Substitutions in a minibinder against a STAS domain protein

The target is a STAS domain-containing protein from Chloroflexota.

Target sequence: MIVAALAIHHSRRMNMDLVQTSQMQGNVPVTVFHIQDRINLSNYKLMEDAAKQAYENGTRDLVIDLSKTDSLTSIGIRALVAIYKLLGTDGGKHLKLAGVIPPMREMFNVAGITGFIEIYDTVDEAVASF

Starting binder sequence: SEEENFFLEALKDPRKKKLLKKLYEMIVKEGGKKLSEEEKKELVRKEWKELFPNEDPEDVVETVLDIADYYQ

A model of the two together, with the target as the first chain:
Amino acid sequence: MIVAALAIHHSRRMNMDLVQTSQMQGNVPVTVFHIQDRINLSNYKLMEDAAKQAYENGTRDLVIDLSKTDSLTSIGIRALVAIYKLLGTDGGKHLKLAGVIPPMREMFNVAGITGFIEIYDTVDEAVASF
Amino acid sequence: SEEENFFLEALKDPRKKKLLKKLYEMIVKEGGKKLSEEEKKELVRKEWKELFPNEDPEDVVETVLDIADYYQ
């Protein structure tokens, strides 16, 4: 009990911040999520929930910075599609990705998401694209 | 191993890559547009199991259908 409670406590303090959020002003205001780790079954909901919370707080345009993400599972891809759907209720393209490393970009292309989710080399370029 | 990202497997397996493209085209083209959600799931399941009978197709089914709504 005590050992498990301490491990959970330390894990939350050391790895709680999967999504670091910033606000940038391009042609429109843009929320930026800086993802700090790989995305898998254990943490994909943190990213989805962050997007839902941002949307509820007025966010309409979102960039997800994946420059620190070296792997992403199928559930992570589904989370990105879910976020795209959440933000796209008006039919617009309001989710964009930045900093995707080449192996992940190839995987996204095979998955078929590059046809509707735009990917930019940098956060600044993605923000400017809105 | 239990592959958590079958798209990575598809990068390494031309048969999976080709099947994924075929599945999207079947769902998105004229005939696929008339299918119900369940008919689309059965189409993906049937086609996947035909080539990969020893694999559980359900992650493929759910993920492909999610993407197909936006596939171009």

Every structure and binding outcome here is computed, not measured in an experiment.

1. Problem: How does the binder mutant with L8→E and L11→V compare with the starting design in predicted affinity? Solution: It is predicted to outperform it, and becomes the current lead. Binder E8 only grazes target M107, where leucine rested, while the smaller V11 still meets target E106, M107 and V110. Binder L20 gains contact with target V110, although binder D66 loses its salt bridge to target R78. Neither substitution can be credited alone.

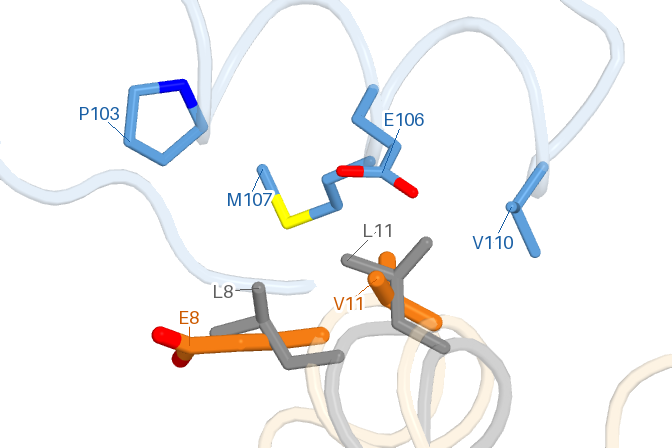
L8→E and L11→V beside target E106, M107 and V110, with old side chains gray, new ones orange and target residues blue. In every panel, a dashed line is a polar contact in that particular model; the text counts only contacts that most of the models share.

2. Problem: Would K21→R with Y24→F make the modelled binding worse or better? Solution: Worse, by prediction. Neither side chain at binder position 21 holds a lasting contact here. Binder F24 lies against target A111 but lacks the hydroxyl that bonded tyrosine to that residue's backbone, a plausible reason for the decline.

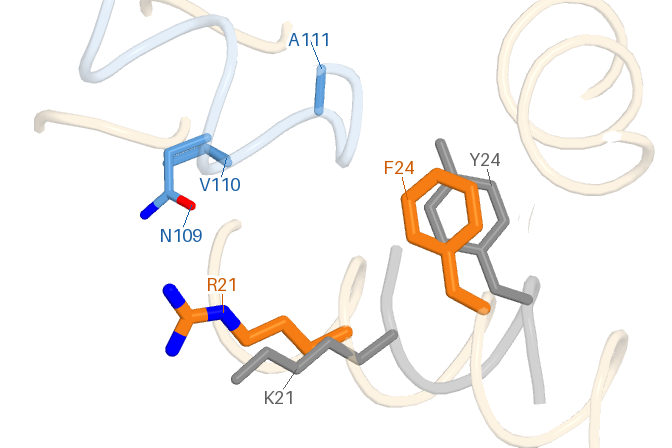
K21→R and Y24→F with target N109, V110 and A111.

3. Problem: True or false: relative to the current lead, F7→L with Y24→F is predicted to favor binding. Solution: False; the pair is predicted to disfavor it strongly. Binder F7 touches target S74, I77, M107 and A111, whereas L7 keeps only M107 as the binder settles differently. The hydrogen bond from binder position 24 disappears again, so this mutant alone cannot apportion the blame.

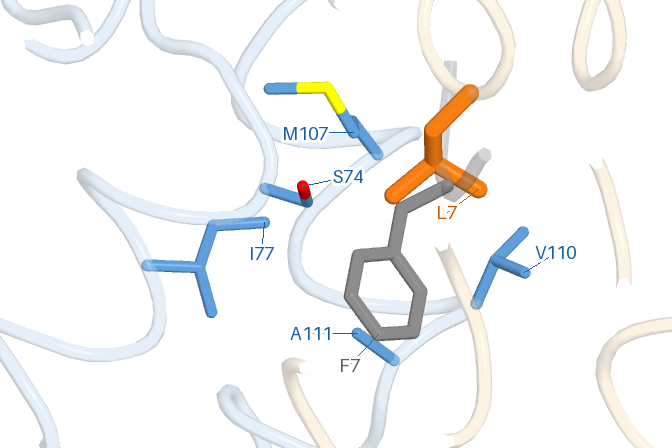
F7→L among target S74, I77, M107 and A111.

4. Problem: With N5→G and K21→R, would the modelled binder lose grip? Solution: Yes, its predicted grip loosens greatly. Binder N5 rests against target T73 and hydrogen-bonds to target L72 and S74. Glycine, with no side chain to offer, merely brushes S74, and binder R21 again finds no regular partner. The lost polar contacts may explain the drop.

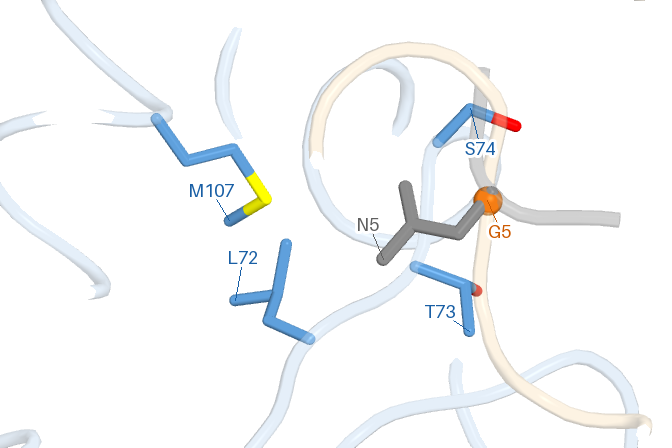
N5→G beside target L72, T73 and S74.

5. Problem: How does Y24→F with K40→L look for predicted binding? Solution: Very poor; computed binding deteriorates sharply. Binder position 40 has no persistent contact with the target before or after, while position 24 loses its bond to the target A111 backbone. A new hydrogen bond from binder Y71 to the target G112 backbone apparently does not compensate.

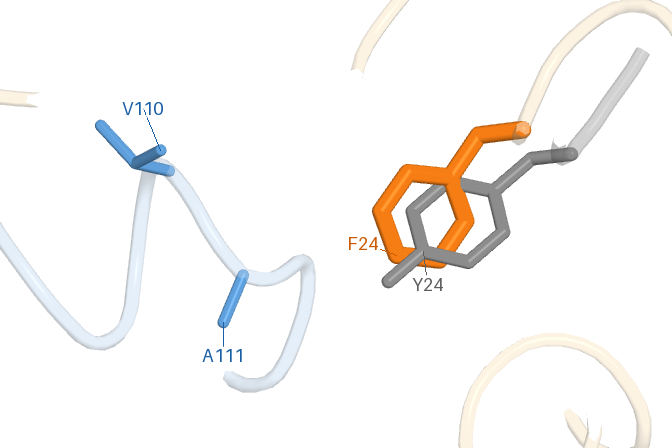
Y24→F beside target V110 and A111.

6. Problem: Would you expect T63→D with Y71→I to help the binder engage? Solution: No, it is expected to hinder engagement. Binder D63 forms a salt bridge with target R78, where threonine simply nestled, and binder I71 skims target G112 and F116, where tyrosine had no lasting hold. Binder F7 and L20 lose contact with target S74 and V110, respectively. An added charge pair does not guarantee a better design.

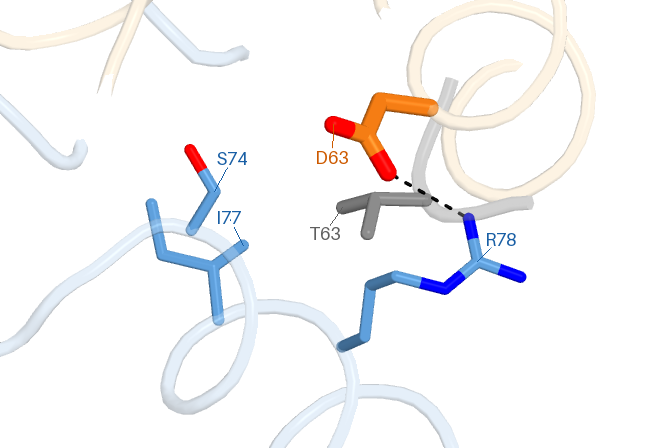
T63→D with target S74, I77 and R78.

7. Problem: How does the mutant with Y24→G and V60→N compare with the current lead in computed affinity? Solution: It is predicted to fall short. Glycine removes the ring at binder position 24 along with its bond to target A111. Binder position 60 only brushes target S74 either way, and binder T63 parts from target R78. The missing tyrosine is a likely contributor.

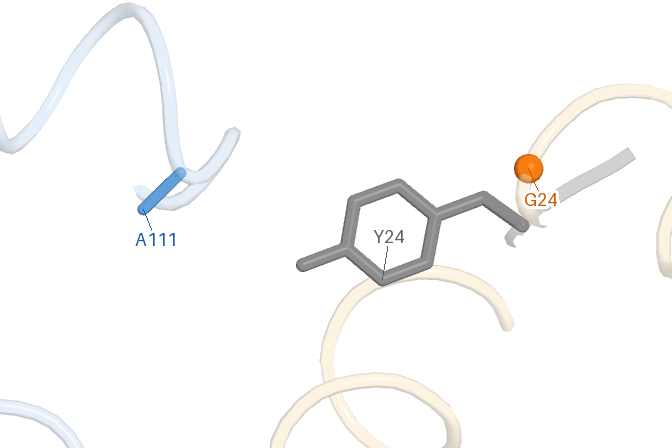
Y24→G beside target A111.

8. Problem: Hypothetically, would E4→M with A10→L make predicted binding worse or better? Solution: Much worse, in the model. Binder M4 gives up glutamate's faint contact with target S74, while binder L10 meets target V110 more fully than alanine does. Binder F6 loses its backbone hydrogen bond to target S74, and binder T63 and I67 also shed contacts. The extra bulk may disturb the fit, but neither substitution is isolated.

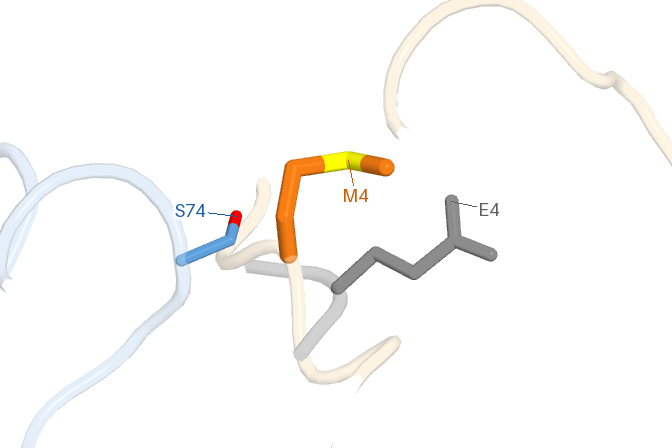
E4→M beside target S74.

9. Problem: True or false: N5→G with I67→V is expected to favor binding. Solution: False; predicted binding is about unchanged, and the current lead stays. The hydrogen bonds of binder N5 vanish, while binder V67 trades target A111 for F116 and keeps G112 and I113. Binder E62 and D66 gain salt bridges to target R78. These changes may offset the glycine, which would explain the contrast with mutant 4.

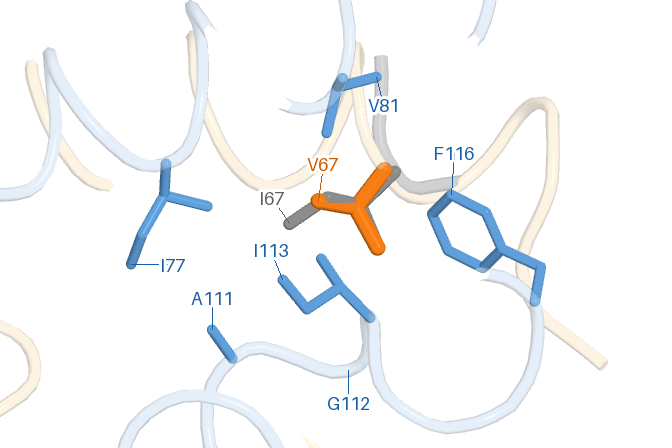
I67→V among target A111, G112, I113 and F116.

10. Problem: If the mutant with V11→A and D66→E were made, would it be expected to lose grip? Solution: Yes, its modelled grip loosens. Binder A11 retains target E106 but no longer reaches M107 or V110. Binder E66 leans on target R78 more than aspartate does, and new polar contacts appear elsewhere. The lost nonpolar contact plausibly outweighs these gains.

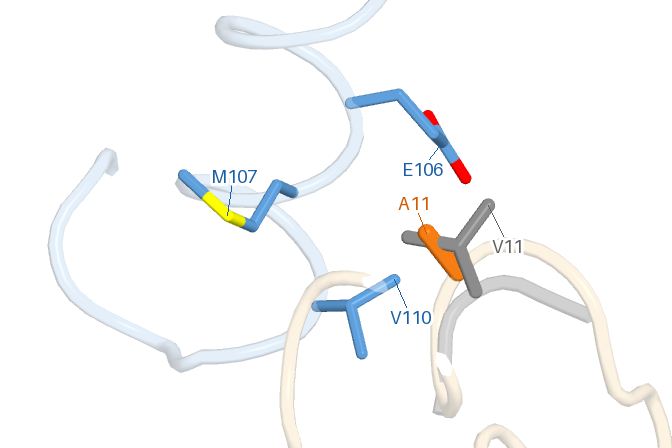
V11→A with target E106, M107 and V110.

11. Problem: How does E3→Y with F7→W look for modelled binding? Solution: Poor; predicted binding falls steeply. Binder E3 contacts target N40, L41 and T73, hydrogen-bonding to the last two, whereas tyrosine only grazes T73. Binder W7 keeps phenylalanine's neighbors and adds a hydrogen bond to target S74, though binder F6 loses its own. Suspicion falls on the loss of E3, without clearing the larger ring.

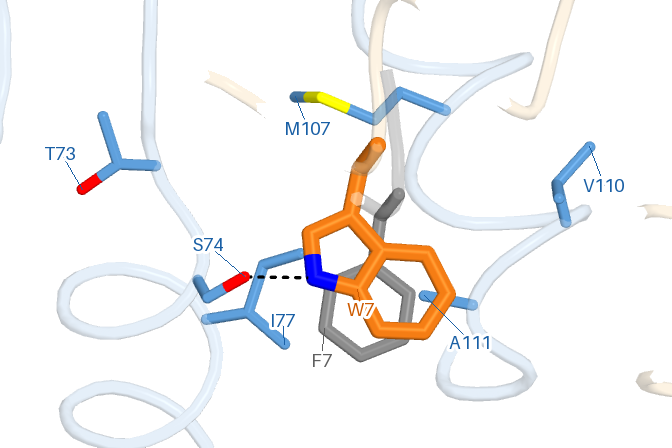
F7→W among target S74, I77, M107 and A111.

12. Problem: Would you expect F7→L with K21→R to help engagement? Solution: Yes, it is predicted to help, and both substitutions enter the current lead. Binder L7 preserves phenylalanine's contacts with target S74, I77, M107 and A111. Unlike lysine, binder R21 now lies against target V110 and hydrogen-bonds to the backbones of N109 and V110, a role suited to its long, donor-rich side chain. Each substitution fares badly alongside Y24→F, suggesting that losing tyrosine is the liability in mutants 2 and 3.

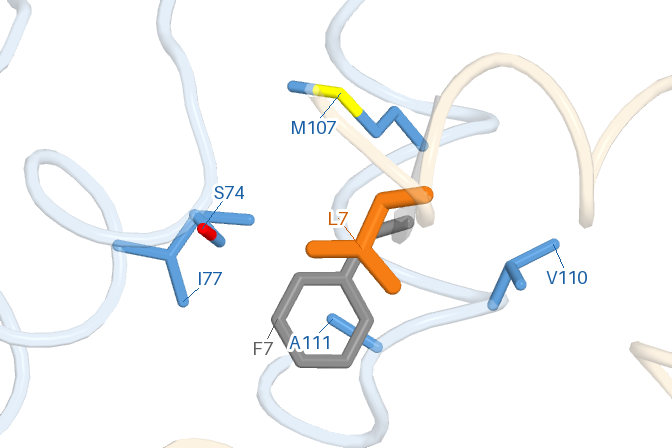
F7→L with target S74, I77, M107 and A111.

13. Problem: How does the mutant with I67→V and Y71→W compare with the current lead in predicted affinity? Solution: It is computed to outperform it, and takes its place. Binder V67 exchanges target A111 for G112 while staying against the nonpolar I113 and F116. Binder W71 rests on target G112, as tyrosine does in the preceding design. A broader ring may cover the backbone at glycine better, but the contacts change too little to settle the cause.

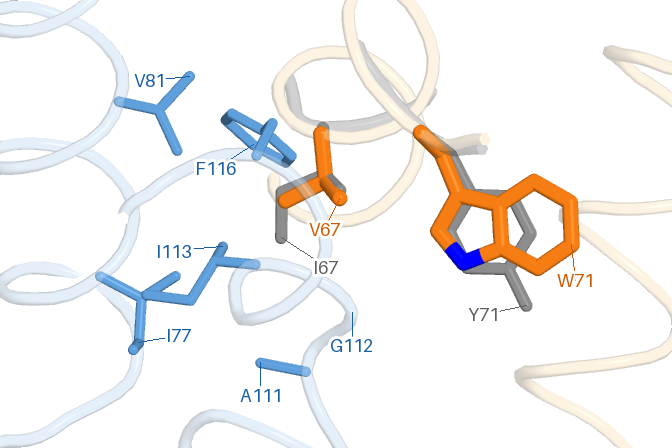
I67→V and Y71→W with target A111, G112, I113 and F116.

14. Problem: Would T63→D with W71→I make computed binding worse or better? Solution: Far worse, by prediction. In the current lead, binder T63 meets target R78 and binder W71 meets target G112. The mutant cannot be placed reliably on the target, so its contacts offer no explanation. The same pair of new residues also fares poorly in mutant 6.

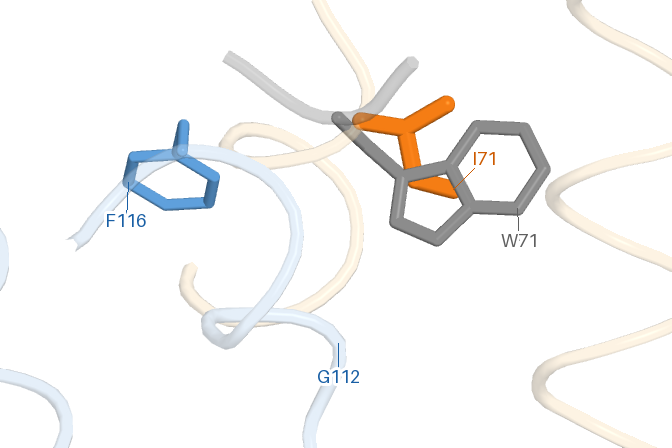
W71→I near target G112 and F116, with the mutant superimposed on the earlier design's pose.

15. Problem: True or false: Y24→F with E62→V is predicted to favor binding. Solution: False; it is expected to disfavor binding severely. Binder F24 still touches target A111 but loses the backbone bond, and the uncharged binder V62 forfeits the salt bridge to target R78. The binder moves, and its E3 loses hydrogen bonds to target L41 and T73. Removing polar anchors may let it slide.

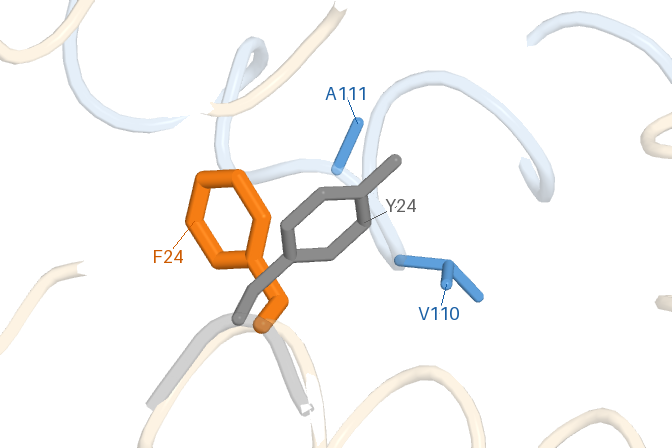
Y24→F near target V110 and A111, with the earlier binder superimposed on the mutant's pose.

16. Problem: With Y24→F and D66→N, would the modelled binder lose grip? Solution: Yes, its predicted grip loosens drastically. The substitutions remove the hydroxyl that bonds to target A111 and the negative charge that pairs with target R78. No trustworthy arrangement of the complex emerges, so blaming those losses is an inference from chemistry.

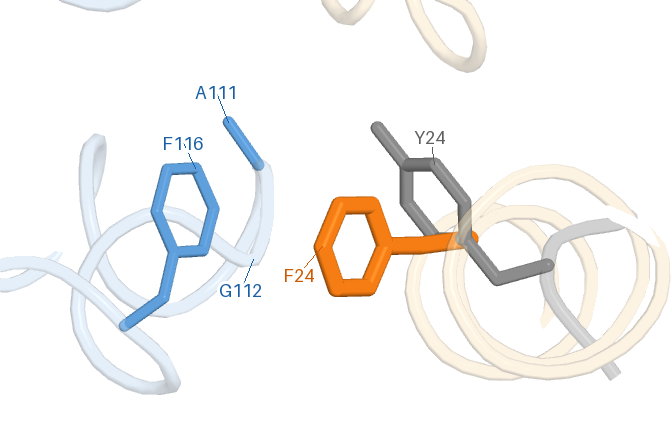
Y24→F with target A111, G112 and F116.

The best design overall is mutant 13, which carries F7→L, L8→E, L11→V, K21→R, I67→V and Y71→W. It is predicted to bind far better than the starting design, and its interface is modelled with confidence.

Final binder sequence: SEEENFLEEAVKDPRKKKLLRKLYEMIVKEGGKKLSEEEKKELVRKEWKELFPNEDPEDVVETVLDVADYWQ

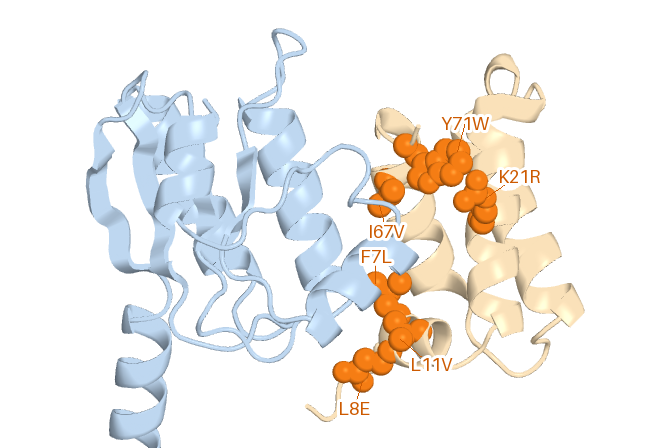
The whole final complex, with the target pale blue, the binder pale orange and side chains that differ from the start as orange spheres.

What does this target want from a binder? The predictions favor well-fitted nonpolar side chains at the center: leucine at binder position 7 against target I77, M107 and A111, valine at 11 against target M107 and V110, and valine at 67 against target I113 and F116. Aromatic rings extend that surface, with binder Y70 on target V81, Y84, K85 and F116, and binder W71 on target G112.

Around this center, the predictions favor polar anchors. The best supported is binder Y24, whose hydroxyl reaches the target A111 backbone; every mutant that replaces it fares worse. Binder E3 and N5 supply hydrogen bonds around target L41 and L72 to S74, acidic binder E62 and D66 pair with target R78, and binder K17 pairs with target E106. Binder R21 is retained, though its contacts are not consistent across models.

The predictions argue against replacing binder Y24, shrinking V11 to alanine, stripping the polar groups from E3 or N5 without compensation, adding bulk through M4 with L10, or combining D63 with I71. Because the substitutions come in pairs, these preferences are firmer for the combinations than for any single residue.